Researcher: A tyrosine stands out at this site: it lies on a helix of the target, and two of the binder's loops lean on it at once. The target is a DUF982 domain-containing protein from the Rhizobium/Agrobacterium group, and the binder is a nanobody.
Target: MTSVTGATAISDHSAFWKKPISIDLDTGERMVLRSPQDALYALVSDWPVNGGVHQQRAIDFCRAWLAGRMPAETVRQAFILAALEAGLSINDDDDDGAGSPF
Starting nanobody: QVQLQESGGGLVQAGGSLRLSCAASGSISPFAPRGWYRQAPGKEREFVATIRSRRGIKYADSVKGRFTISRDNAKNTVYLQMNSLKPEDTAVYYCAVEGISPADPGQFKDYWGQGTQVTVSS

Predicted complex (target, then binder):
């Protein structure tokens, strides 16, 4: 007997990330981002670099998330790359005991 | 469901101060541009102040030097500190916040509060 599975992909369209992202701006201010919506506003407004490859990819992923075509956690990873591209310090708010931002 | 709750209005004597607050519901990004508008009886709604970003602050000429807009992203709240109030500042003050339309991805839409009355007596 051959088992045949017709898998139906169910997208997890969560409004919030499981863990927030904290980034440190060049002004010393800290941004705490909880969602792809937060990320989209940060990426399109006062982002430290203009026209970054990872910046644009993260924007595209945020818009795909809005359309229900992208998981929120996948956008989170794309945003991290955009922040690294911009030279920003990322603080995951992990409880690692070292006080490291990573 | 977007909700904006203005507070801090009231009656104050000319020369006095008030601080308006506008808290946005959790479906509004705390990083979204927002601002204040006002409408006096029998007049068109007019721009007062906006804060698009930490460096994107604008004021109407009539309030420059007297009003200060600020925000607290952790509370998803925008403030308007109003000093040296004049009777002509009497109006209903409205909070406005830019949001993302869920029906049209990539489109931005303005959301408005119900307003808070500010009355400046001479």
């Amino acid at each position: 007997m051959t088992s045949v599975t017709g898998a139906t992909a169910i997208s997890d369209h969560s409004a919030f990330w499981k863990k927030p992202i904290s980034i440190d701006l060049d002004t010393g201010e800290r941004m705490v981002l909880r969602s792809p919506q937060d990320a989209l506003y940060a990426l399109v407004s006062d982002w430290p670099v203009n026209g970054g490859v990872h910046q644009q990819r993260a924007i595209d992923f945020c818009r795909a998330w809005l359309a229900g075509r992208m998981p929120a956690e996948t956008v989170r990873q794309a945003f991290i790359l955009a922040a690294l591209e911009a030279g920003l310090s990322i603080n995951d708010d992990d409880d690692d005991g070292a006080g490291s931002p990573f | 469901q977007v909700q904006l709750q203005e507070s801090g209005g009231g009656l104050v004597q000319a020369g006095g101060s008030l601080r308006l607050s506008c808290a946005a519901s959790g479906s509004i990004s705390p990083f979204a541009p927002r601002g204040w508008y006002r409408q006096a009886p029998g007049k068109e709604r007019e721009f007062v102040a906006t804060i698009r970003s930490r460096r994107g602050i604008k004021y109407a000429d009539s309030v420059k030097g007297r009003f200060t807009i600020s925000r607290d992203n952790a509370k998803n709240t925008v403030y308007l500190q109003m000093n040296s109030l004049k009777p002509e500042d009497t109006a209903v003050y409205y909070c406005a916040v830019e949001g993302i339309s869920p029906a049209d991805p990539g489109q931005f839409k303005d959301y408005w509060g119900q307003g808070t009355q500010v009355t400046v007596s001479s």
Counting straight along each chain, that tyrosine is the target's Y41. What else does the starting design hold?

Modeller: In the model, the binder's CDR1 and CDR3 cover Y41, through residues such as A32, I100 and F108. Its CDR2 reaches the target's strand and loop: R54 pairs with E29 and lies against L25, and S53 hydrogen-bonds to D46. Every verdict on binding here comes from a computed estimate of the interface, and the structures are modelled too; nothing is measured.

Researcher: Round one is R55→G, in CDR2 near the target's D46. In which direction does it push binding?

Modeller: Sharply downward, by prediction. R55 makes only slight contact with D46, and the model can't place G55 with any confidence. Glycine gives up a positive charge near an acid, but so slight a contact doesn't explain so large a drop. The starting design remains the best design so far.

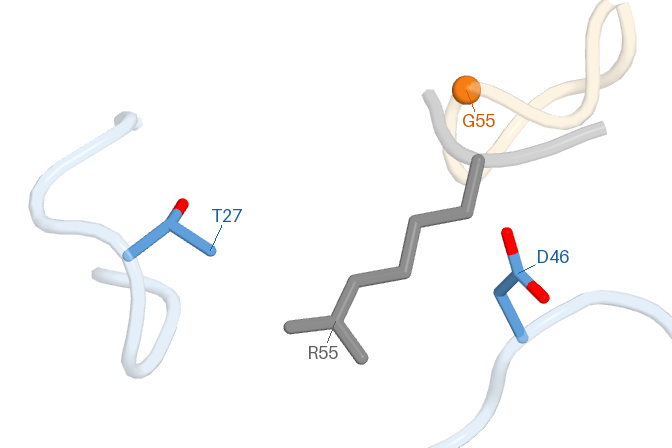
R55→G beside the target's T27 and D46, with the old side chain in gray, the new one in orange and the target's residues in blue. These views use one predicted model apiece and draw its polar contacts as dashes; a bond that most other predictions lack is treated as absent in the text.

Researcher: Next door, R54→G takes away the arginine that pairs with the target's E29. Is binding to the target enhanced by this variant?

Modeller: No, it is predicted to be diminished, though less drastically than in the previous round. R54 has a salt bridge to E29 and packs against L25; G54 has no dependable placement. The likely reason is simple: glycine has no side chain to do either job. R54 stays.

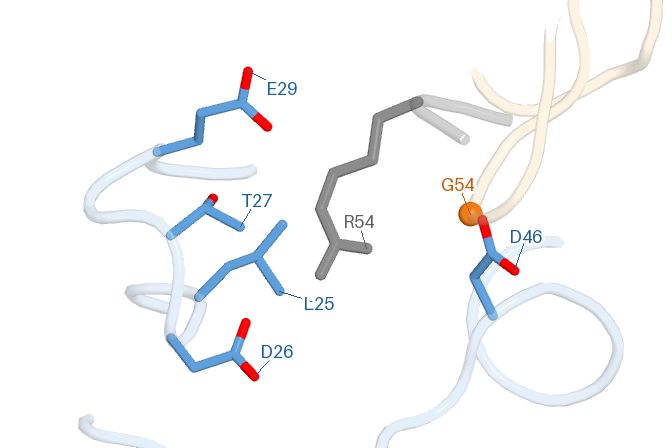
R54→G, with the target's L25, D26, T27, E29 and D46.

Researcher: Now three CDR2 edits go into the starting design together: R52→K + R55→G + G56→S. How does the set change affinity for the target?

Modeller: It probably raises it, so all three edits carry forward into a new best design so far. The binding pose shifts. K52 now lies against the target's D46, where R52 only grazed S45. S56 hydrogen-bonds to D46 through both side chain and backbone, where G56 had no steady contact. G55 still has only a light touch on D46. Around them, S53's side chain bonds to the backbone of Y41, and R54 gains W47. A plausible reason is that a lysine and a small polar serine suit an acidic residue, but the three edits can't be separated.

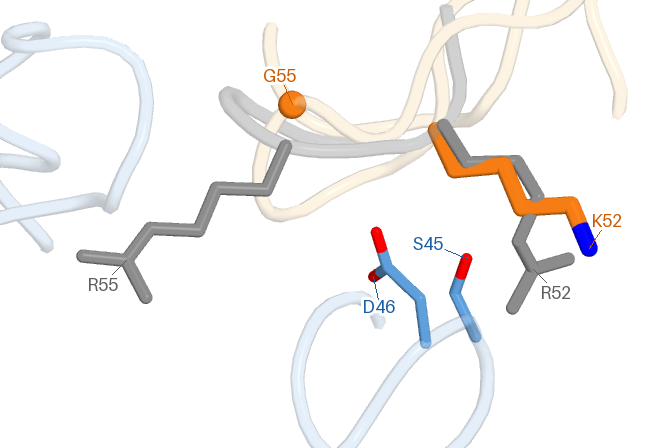
R55→G and R52→K, near the target's S45 and D46.

Researcher: Position 55 again, this time with bulk: G55→Y. What's that likely to do to binding?

Modeller: Likely diminish it, and by a wide margin. Y55 makes only passing contact with the target's D26, T27 and D46. Meanwhile the pose shifts, K52 comes off D46, and S53 trades its bonds to S45 and the Y41 backbone for one to D46. Perhaps the large ring disturbs its neighbours without earning much itself. G55 is kept.

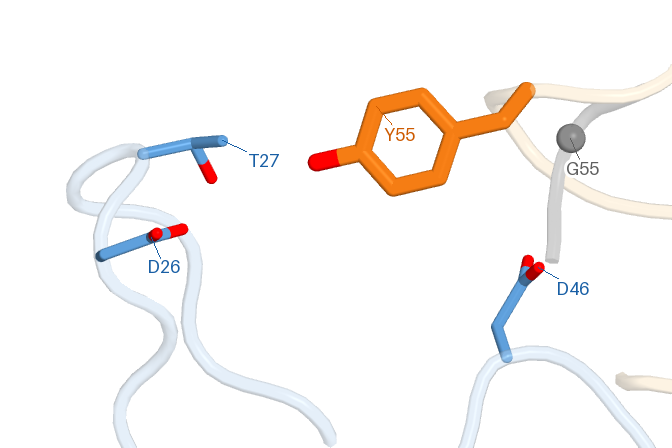
G55→Y, with the target's D26, T27 and D46.

Researcher: A mixed round: G55→R + S56→I in CDR2, plus F108→Y in CDR3, where the phenylalanine lies on the target's Y41 and V44. Is the interaction with the target likely to be reinforced?

Modeller: No, it is likely undermined, and badly. R55 does form a salt bridge with D46, but I56 has no steady contact where S56 had its hydrogen bonds to that same residue. Y108 keeps Y41 and loses V44. In the shifted pose, K52's contact with D46 and S53's bond to the Y41 backbone also go. Isoleucine's inability to hydrogen-bond through its side chain may contribute, but no single edit can be blamed. None is kept.

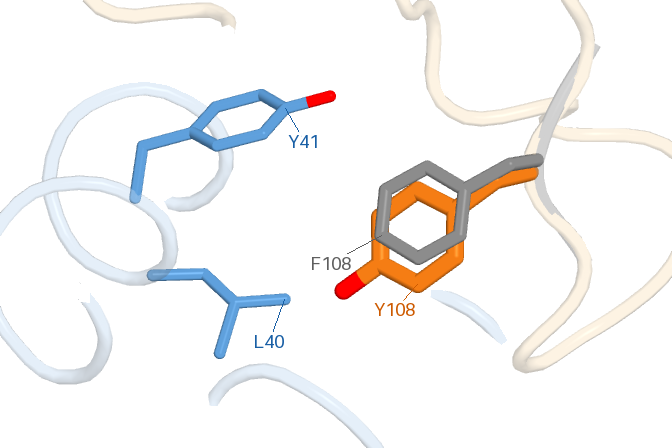
F108→Y, beside the target's L40 and Y41.

Researcher: Back to position 54, where the arginine in the shifted pose lies along the target's L25, M31, D46, W47 and P48. In which direction does R54→F push binding?

Modeller: Upward, by prediction, and F54 joins the best design so far. It keeps all those contacts and adds A42 and L88, while its backbone still hydrogen-bonds to D46. The likely reason is that an aromatic, uncharged side chain suits a mostly hydrophobic patch better than arginine does. In CDR3, P105 also comes to rest on the target's R63.

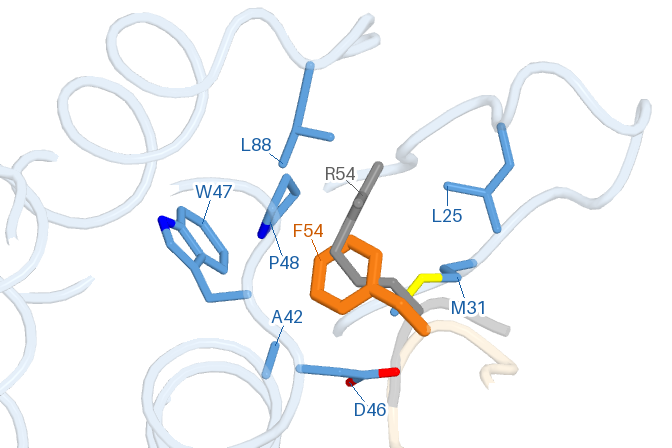
R54→F, among the target's L25, M31, A42, D46, W47, P48 and L88.

Researcher: That proline, P105, is the next position. Is binding to the target enhanced by the P105→W variant?

Modeller: No, it is predicted to be essentially unaltered. W105 leaves the target's R63 and packs against L66 and A67 instead. One modest set of contacts replaces another, which may be why so large a ring brings no visible gain. The best design so far keeps P105.

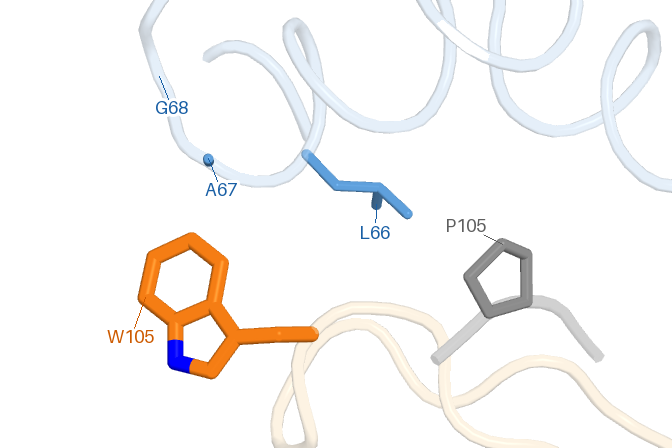
P105→W, with the target's L66, A67 and G68.

Researcher: Two edits at once: S27→H in CDR1, at the edge of the site near the target's H13 and Q37, and S56→P in CDR2. How does the pair change affinity for the target?

Modeller: It probably lowers it a great deal. P56 loses all steady contact with D46, and S53 loses its hydrogen bonds to S45, D46 and the Y41 backbone. K52 gains a salt bridge with D46, evidently not enough to compensate. H27 still brushes Q37 but no longer H13. Proline's lack of a polar side chain may matter at 56, though the histidine came with it. Both serines stay.

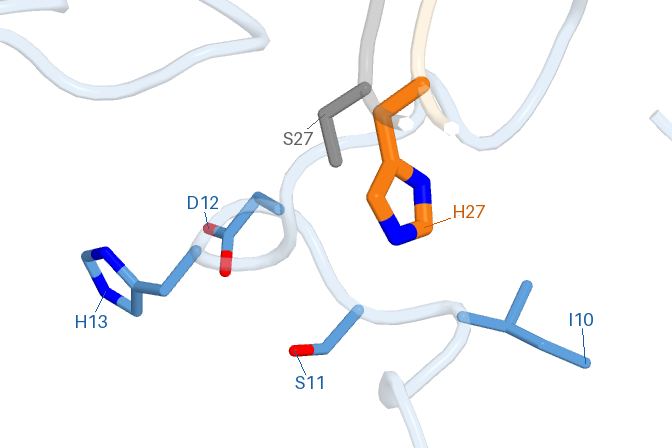
S27→H, near the target's I10, S11, D12 and H13.

Researcher: F54→A strips the ring from position 54 and changes nothing else. What's it likely to do to binding?

Modeller: Likely diminish it, plainly. A54 keeps its backbone hydrogen bond to the target's D46 and still packs there, but contact with L25, M31, A42, W47, P48 and L88 is gone. A new backbone bond from G55 to D46 doesn't make up for that. Since this is a single edit, the inference is fairly direct: the large hydrophobic side chain is doing the work. F54 stays.

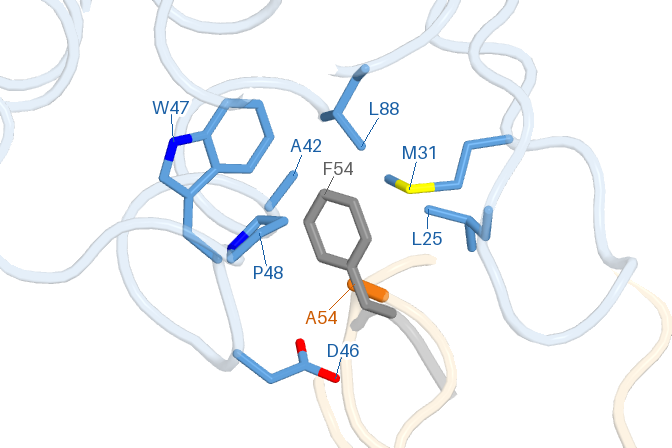
F54→A, among the target's L25, M31, A42, D46, W47, P48 and L88.

Researcher: S27→L tests a greasy residue alone at the edge of the site. Is the interaction with the target likely to be reinforced by it?

Modeller: No, it is likely left as is. S27 has light contact with the target's H13 and Q37; L27 has light contact with Q37 only. With so little at stake on either side, a flat result is unsurprising. S27 is retained.

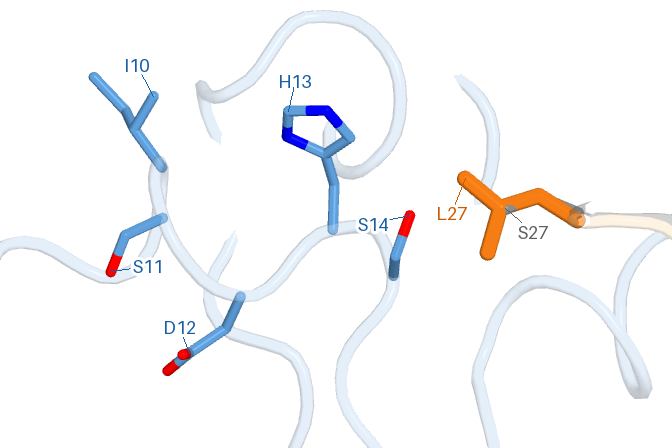
S27→L, near the target's I10, S11, D12, H13 and S14.

Researcher: The next round spans all three loops: S29→H + S56→K + P105→E. S29 bonds to the target's D38 and also touches Y41. In which direction do these edits push binding?

Modeller: Downward, by prediction. H29 still packs on D38 and Y41, but its hydrogen bond moves from D38 to the backbone of V32. K56 keeps its backbone bond to D46 and loses the side-chain one. E105 only skims R63. The binder's F31 also slides, leaving V32, L33 and D38 for L25, E29 and R30. Losing serine's side-chain bonds to two acids may be part of the cost, but the edits are not separable. All three are dropped.

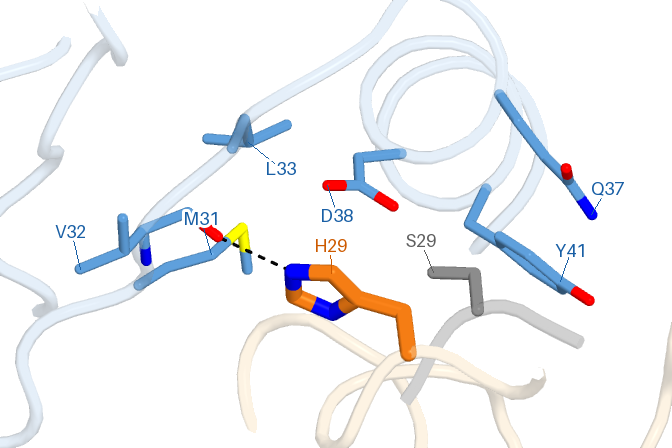
S29→H, with the target's M31, V32, L33, Q37, D38 and Y41.

Researcher: D104→E lengthens an acidic side chain in CDR3 that has no steady contact with the target. Is binding enhanced by that variant?

Modeller: No, it is predicted to be essentially unaltered. E104 finds no steady contact either, and it keeps the same charge, so little change is to be expected. P105 does come away from the target's R63, with no evident penalty. D104 stays.

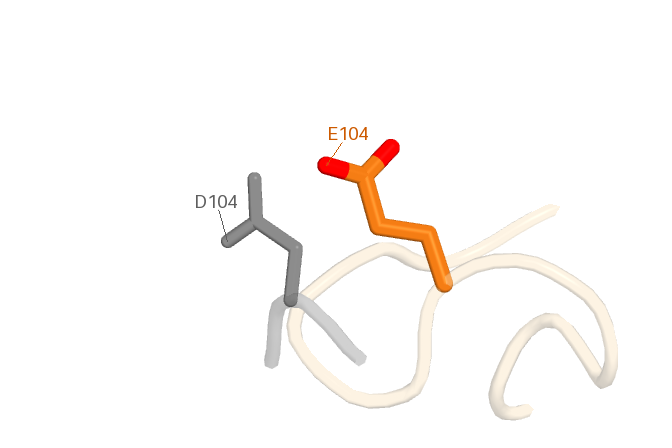
D104→E, with no target residue close enough to be drawn.

Researcher: Three edits now: I28→L in CDR1, F54→D in CDR2 and I100→V in CDR3. I100 covers the target's L40, Y41 and V44. How do they change affinity together?

Modeller: They probably lower it severely. None of the three new residues can be placed with confidence, so there are no new contacts to read. What is at risk is clear: F54's whole hydrophobic patch, and I100's packing along with its backbone bond to Y41. Aspartate is an unlikely fit, being charged among hydrophobic residues and close to the acidic D46, but the round can't isolate it. The best design so far is unchanged.

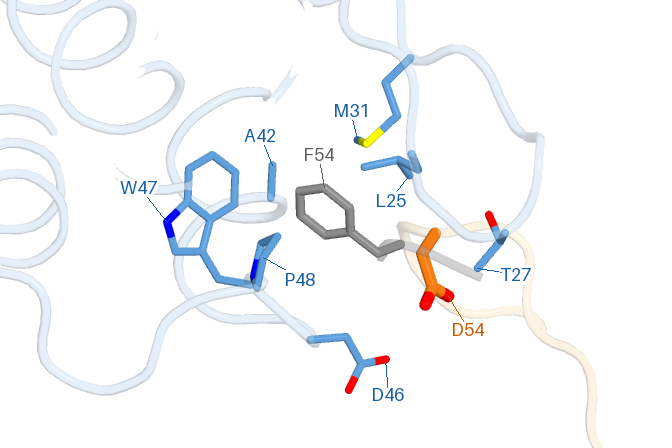
F54→D, with the target's L25, T27, M31, A42, D46, W47 and P48.

Researcher: Next, S27→Y in CDR1 with K52→L + S53→H in CDR2. What are they likely to do to binding?

Modeller: Likely diminish it, again by a wide margin. Yet many contacts survive. Y27 packs on the target's Q37, L52 still lies on D46, and H53 keeps its bonds to S45 and D46 while adding packing on A42 and S45. What disappears is the bond from S53's side chain to the Y41 backbone. Leucine also gives up lysine's positive charge beside D46, a possible factor, but the contacts don't account for the full drop. K52 and both serines stay.

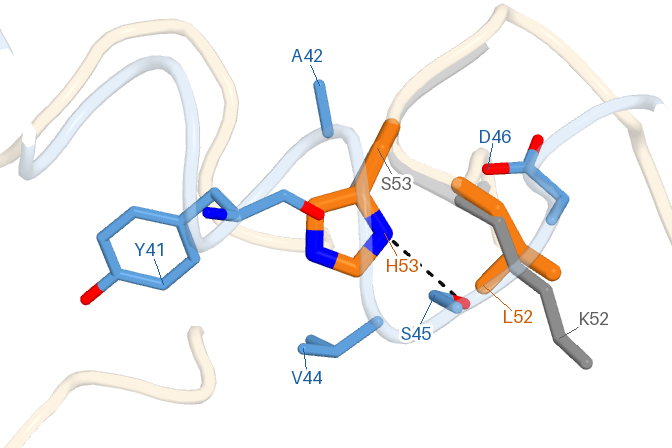
S53→H and K52→L, with the target's Y41, A42, V44, S45 and D46.

Researcher: P33→Y puts a ring at the end of CDR1, where the proline lightly meets the target's Y41 and S45. Is the interaction likely to be reinforced?

Modeller: No, it is likely undermined. Y33 has no steady contact with the target, and P105 leaves R63. That second loss also occurred with D104→E, at no apparent cost, so it explains little. The larger side chain may simply fit poorly; the contacts don't settle it. P33 is kept.

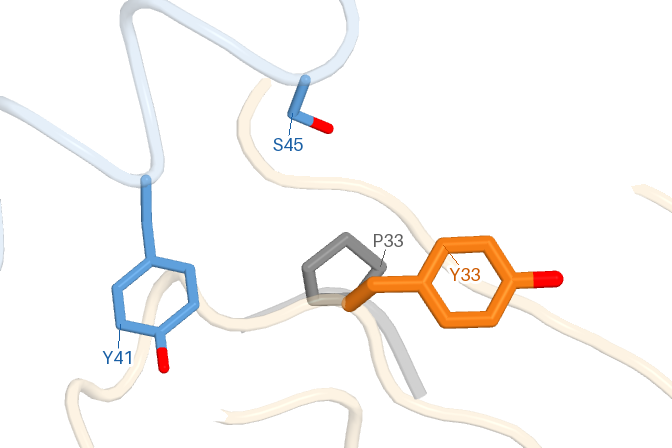
P33→Y, beside the target's Y41 and S45.

Researcher: Two CDR1 edits: S27→R + S29→N. In which direction do they push binding?

Modeller: Steeply downward, by prediction, and the contacts don't show why. N29 bonds to both Q37 and D38 of the target and still packs on Y41. R27 has no steady contact, but S27 had little to lose. Elsewhere G55 gains a backbone bond to D46, and F54 comes off A42. Nothing there matches the size of the fall. Both serines remain.

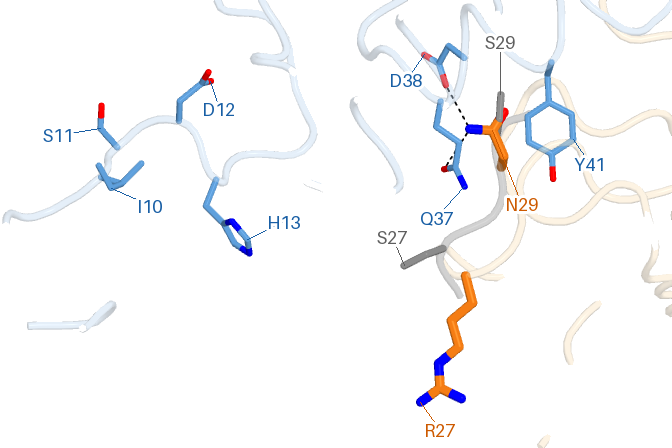
S29→N and S27→R, with the target's I10, S11, D12, H13, Q37, D38 and Y41.

Researcher: F54→S in CDR2 is paired with A103→S in CDR3, where the alanine has no steady contact with the target. Is binding enhanced by this variant?

Modeller: No, it is predicted to be strongly diminished. S54 hydrogen-bonds to the target's D46 but gives up all of F54's packing. K52 also leaves D46, and S53 loses its bonds to S45 and D46. New contacts from S29, E98 and I100 don't rescue the design. S103 is as idle as A103 was, so the likelier cause is a small polar residue on a hydrophobic patch, though the edits came together. F54 and A103 stay.

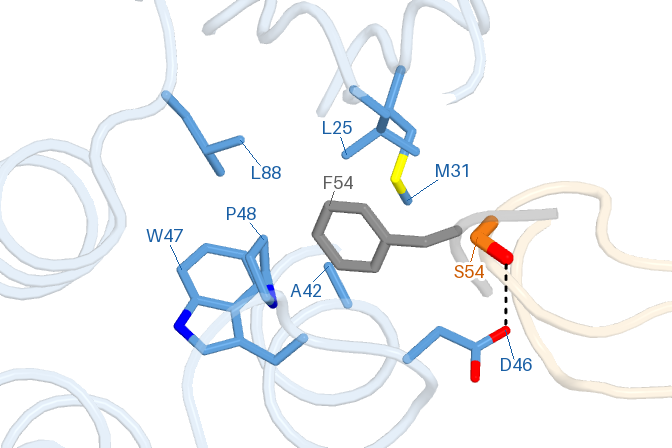
F54→S, among the target's L25, M31, A42, D46, W47, P48 and L88.

Researcher: F31→L + I100→L places a leucine in CDR1 and another in CDR3. F31 sits on the target's M31, V32, L33 and D38. How does the pair change affinity?

Modeller: It probably raises it, and both leucines enter the best design so far. The binder's L31 keeps M31, L33 and D38, losing only V32. L100 trades V44 for Q37, holds on to L40 and Y41, and keeps its backbone bond to Y41. F108 now packs on L40 and Y41 as well, while P105 leaves R63. Leucine may preserve the hydrophobic contact while letting the loops settle better, but which edit matters more is unknown.

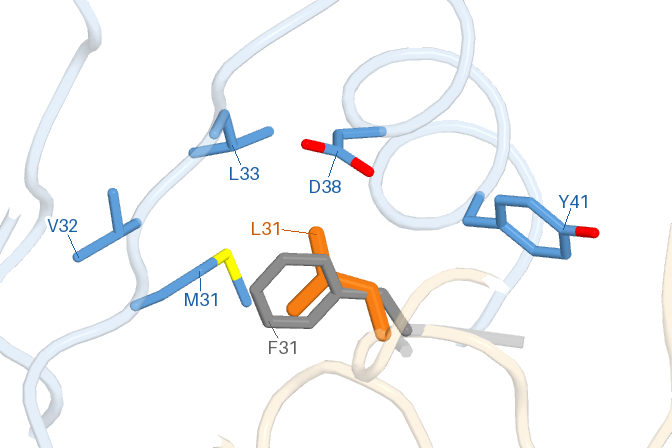
F31→L, with the target's M31, V32, L33, D38 and Y41.

Researcher: Then S56→Q in CDR2 with E98→S + L100→P in CDR3. What are they likely to do to binding?

Modeller: Likely diminish it. Q56 keeps its backbone bond to the target's D46 but not the side-chain one. S98 gains a backbone bond to Y41, while P100 merely grazes Q37 and Y41, losing L40 and its own backbone bond. S27 and S53 each drop a hydrogen bond too. Proline offers less hydrophobic surface than leucine, a possible reason, though the edits can't be told apart. None carries forward.

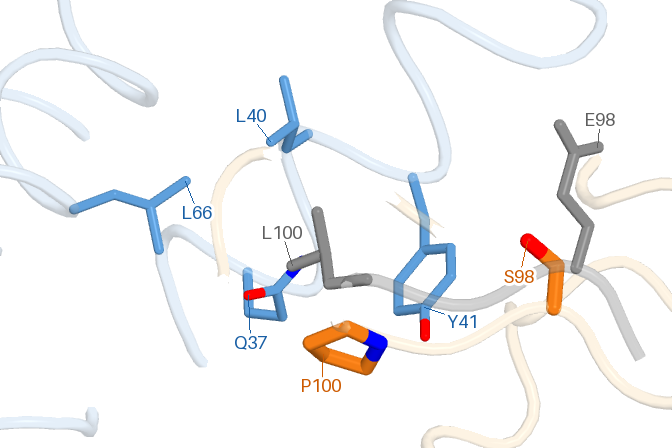
L100→P and E98→S, with the target's Q37, L40, Y41 and L66.

Researcher: So which design finishes on top?

Modeller: The one with both leucines. Relative to the start it carries F31→L, R52→K, R54→F, R55→G, G56→S and I100→L, and it is predicted to bind far better than the starting design.
Final nanobody: QVQLQESGGGLVQAGGSLRLSCAASGSISPLAPRGWYRQAPGKEREFVATIKSFGSIKYADSVKGRFTISRDNAKNTVYLQMNSLKPEDTAVYYCAVEGLSPADPGQFKDYWGQGTQVTVSS

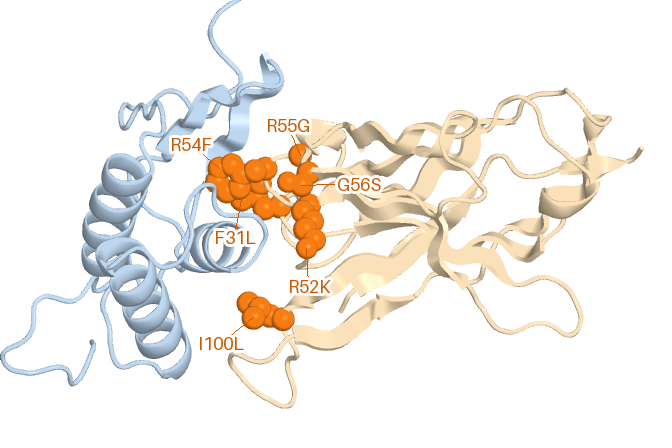
The whole final complex, with the target in pale blue, the binder in pale orange and the side chains that differ from the start as orange spheres.

Researcher: What does this target want from a binder?

Modeller: The predictions favor a large aromatic side chain at 54, over the target's L25, M31, A42, W47, P48 and L88. Phenylalanine beats arginine and alanine there in single edits, and glycine, serine and aspartate also appear only in weaker designs.

Around the acidic D46, they favor serine at 56 and lysine at 52. Isoleucine, proline, lysine and glutamine at 56 all came in losing rounds, but always with other edits. Glycine suits 55 in this setting, where tyrosine alone is costly; yet glycine did badly there in the original loop, so its value depends on its neighbours. S53 is worth keeping for its bonds to Y41, S45 and D46, although its one replacement was not tested alone.

Against the helix, the predictions favor leucine at 100 and phenylalanine at 108, covering L40 and Y41, with leucine at 31 reaching M31 and L33. Serine at 29, bonded to D38, and proline at 33 are also best left alone, with the evidence firmer for 33, which was tested singly.

The edges matter less: leucine at 27, tryptophan at 105 and glutamate at 104 each changed almost nothing. What to avoid is a small or acidic residue at 54, bulk at 55, and trusting a new contact by itself, since several losing designs gained a salt bridge or hydrogen bond while their hydrophobic packing or the bonds around D46 fell away.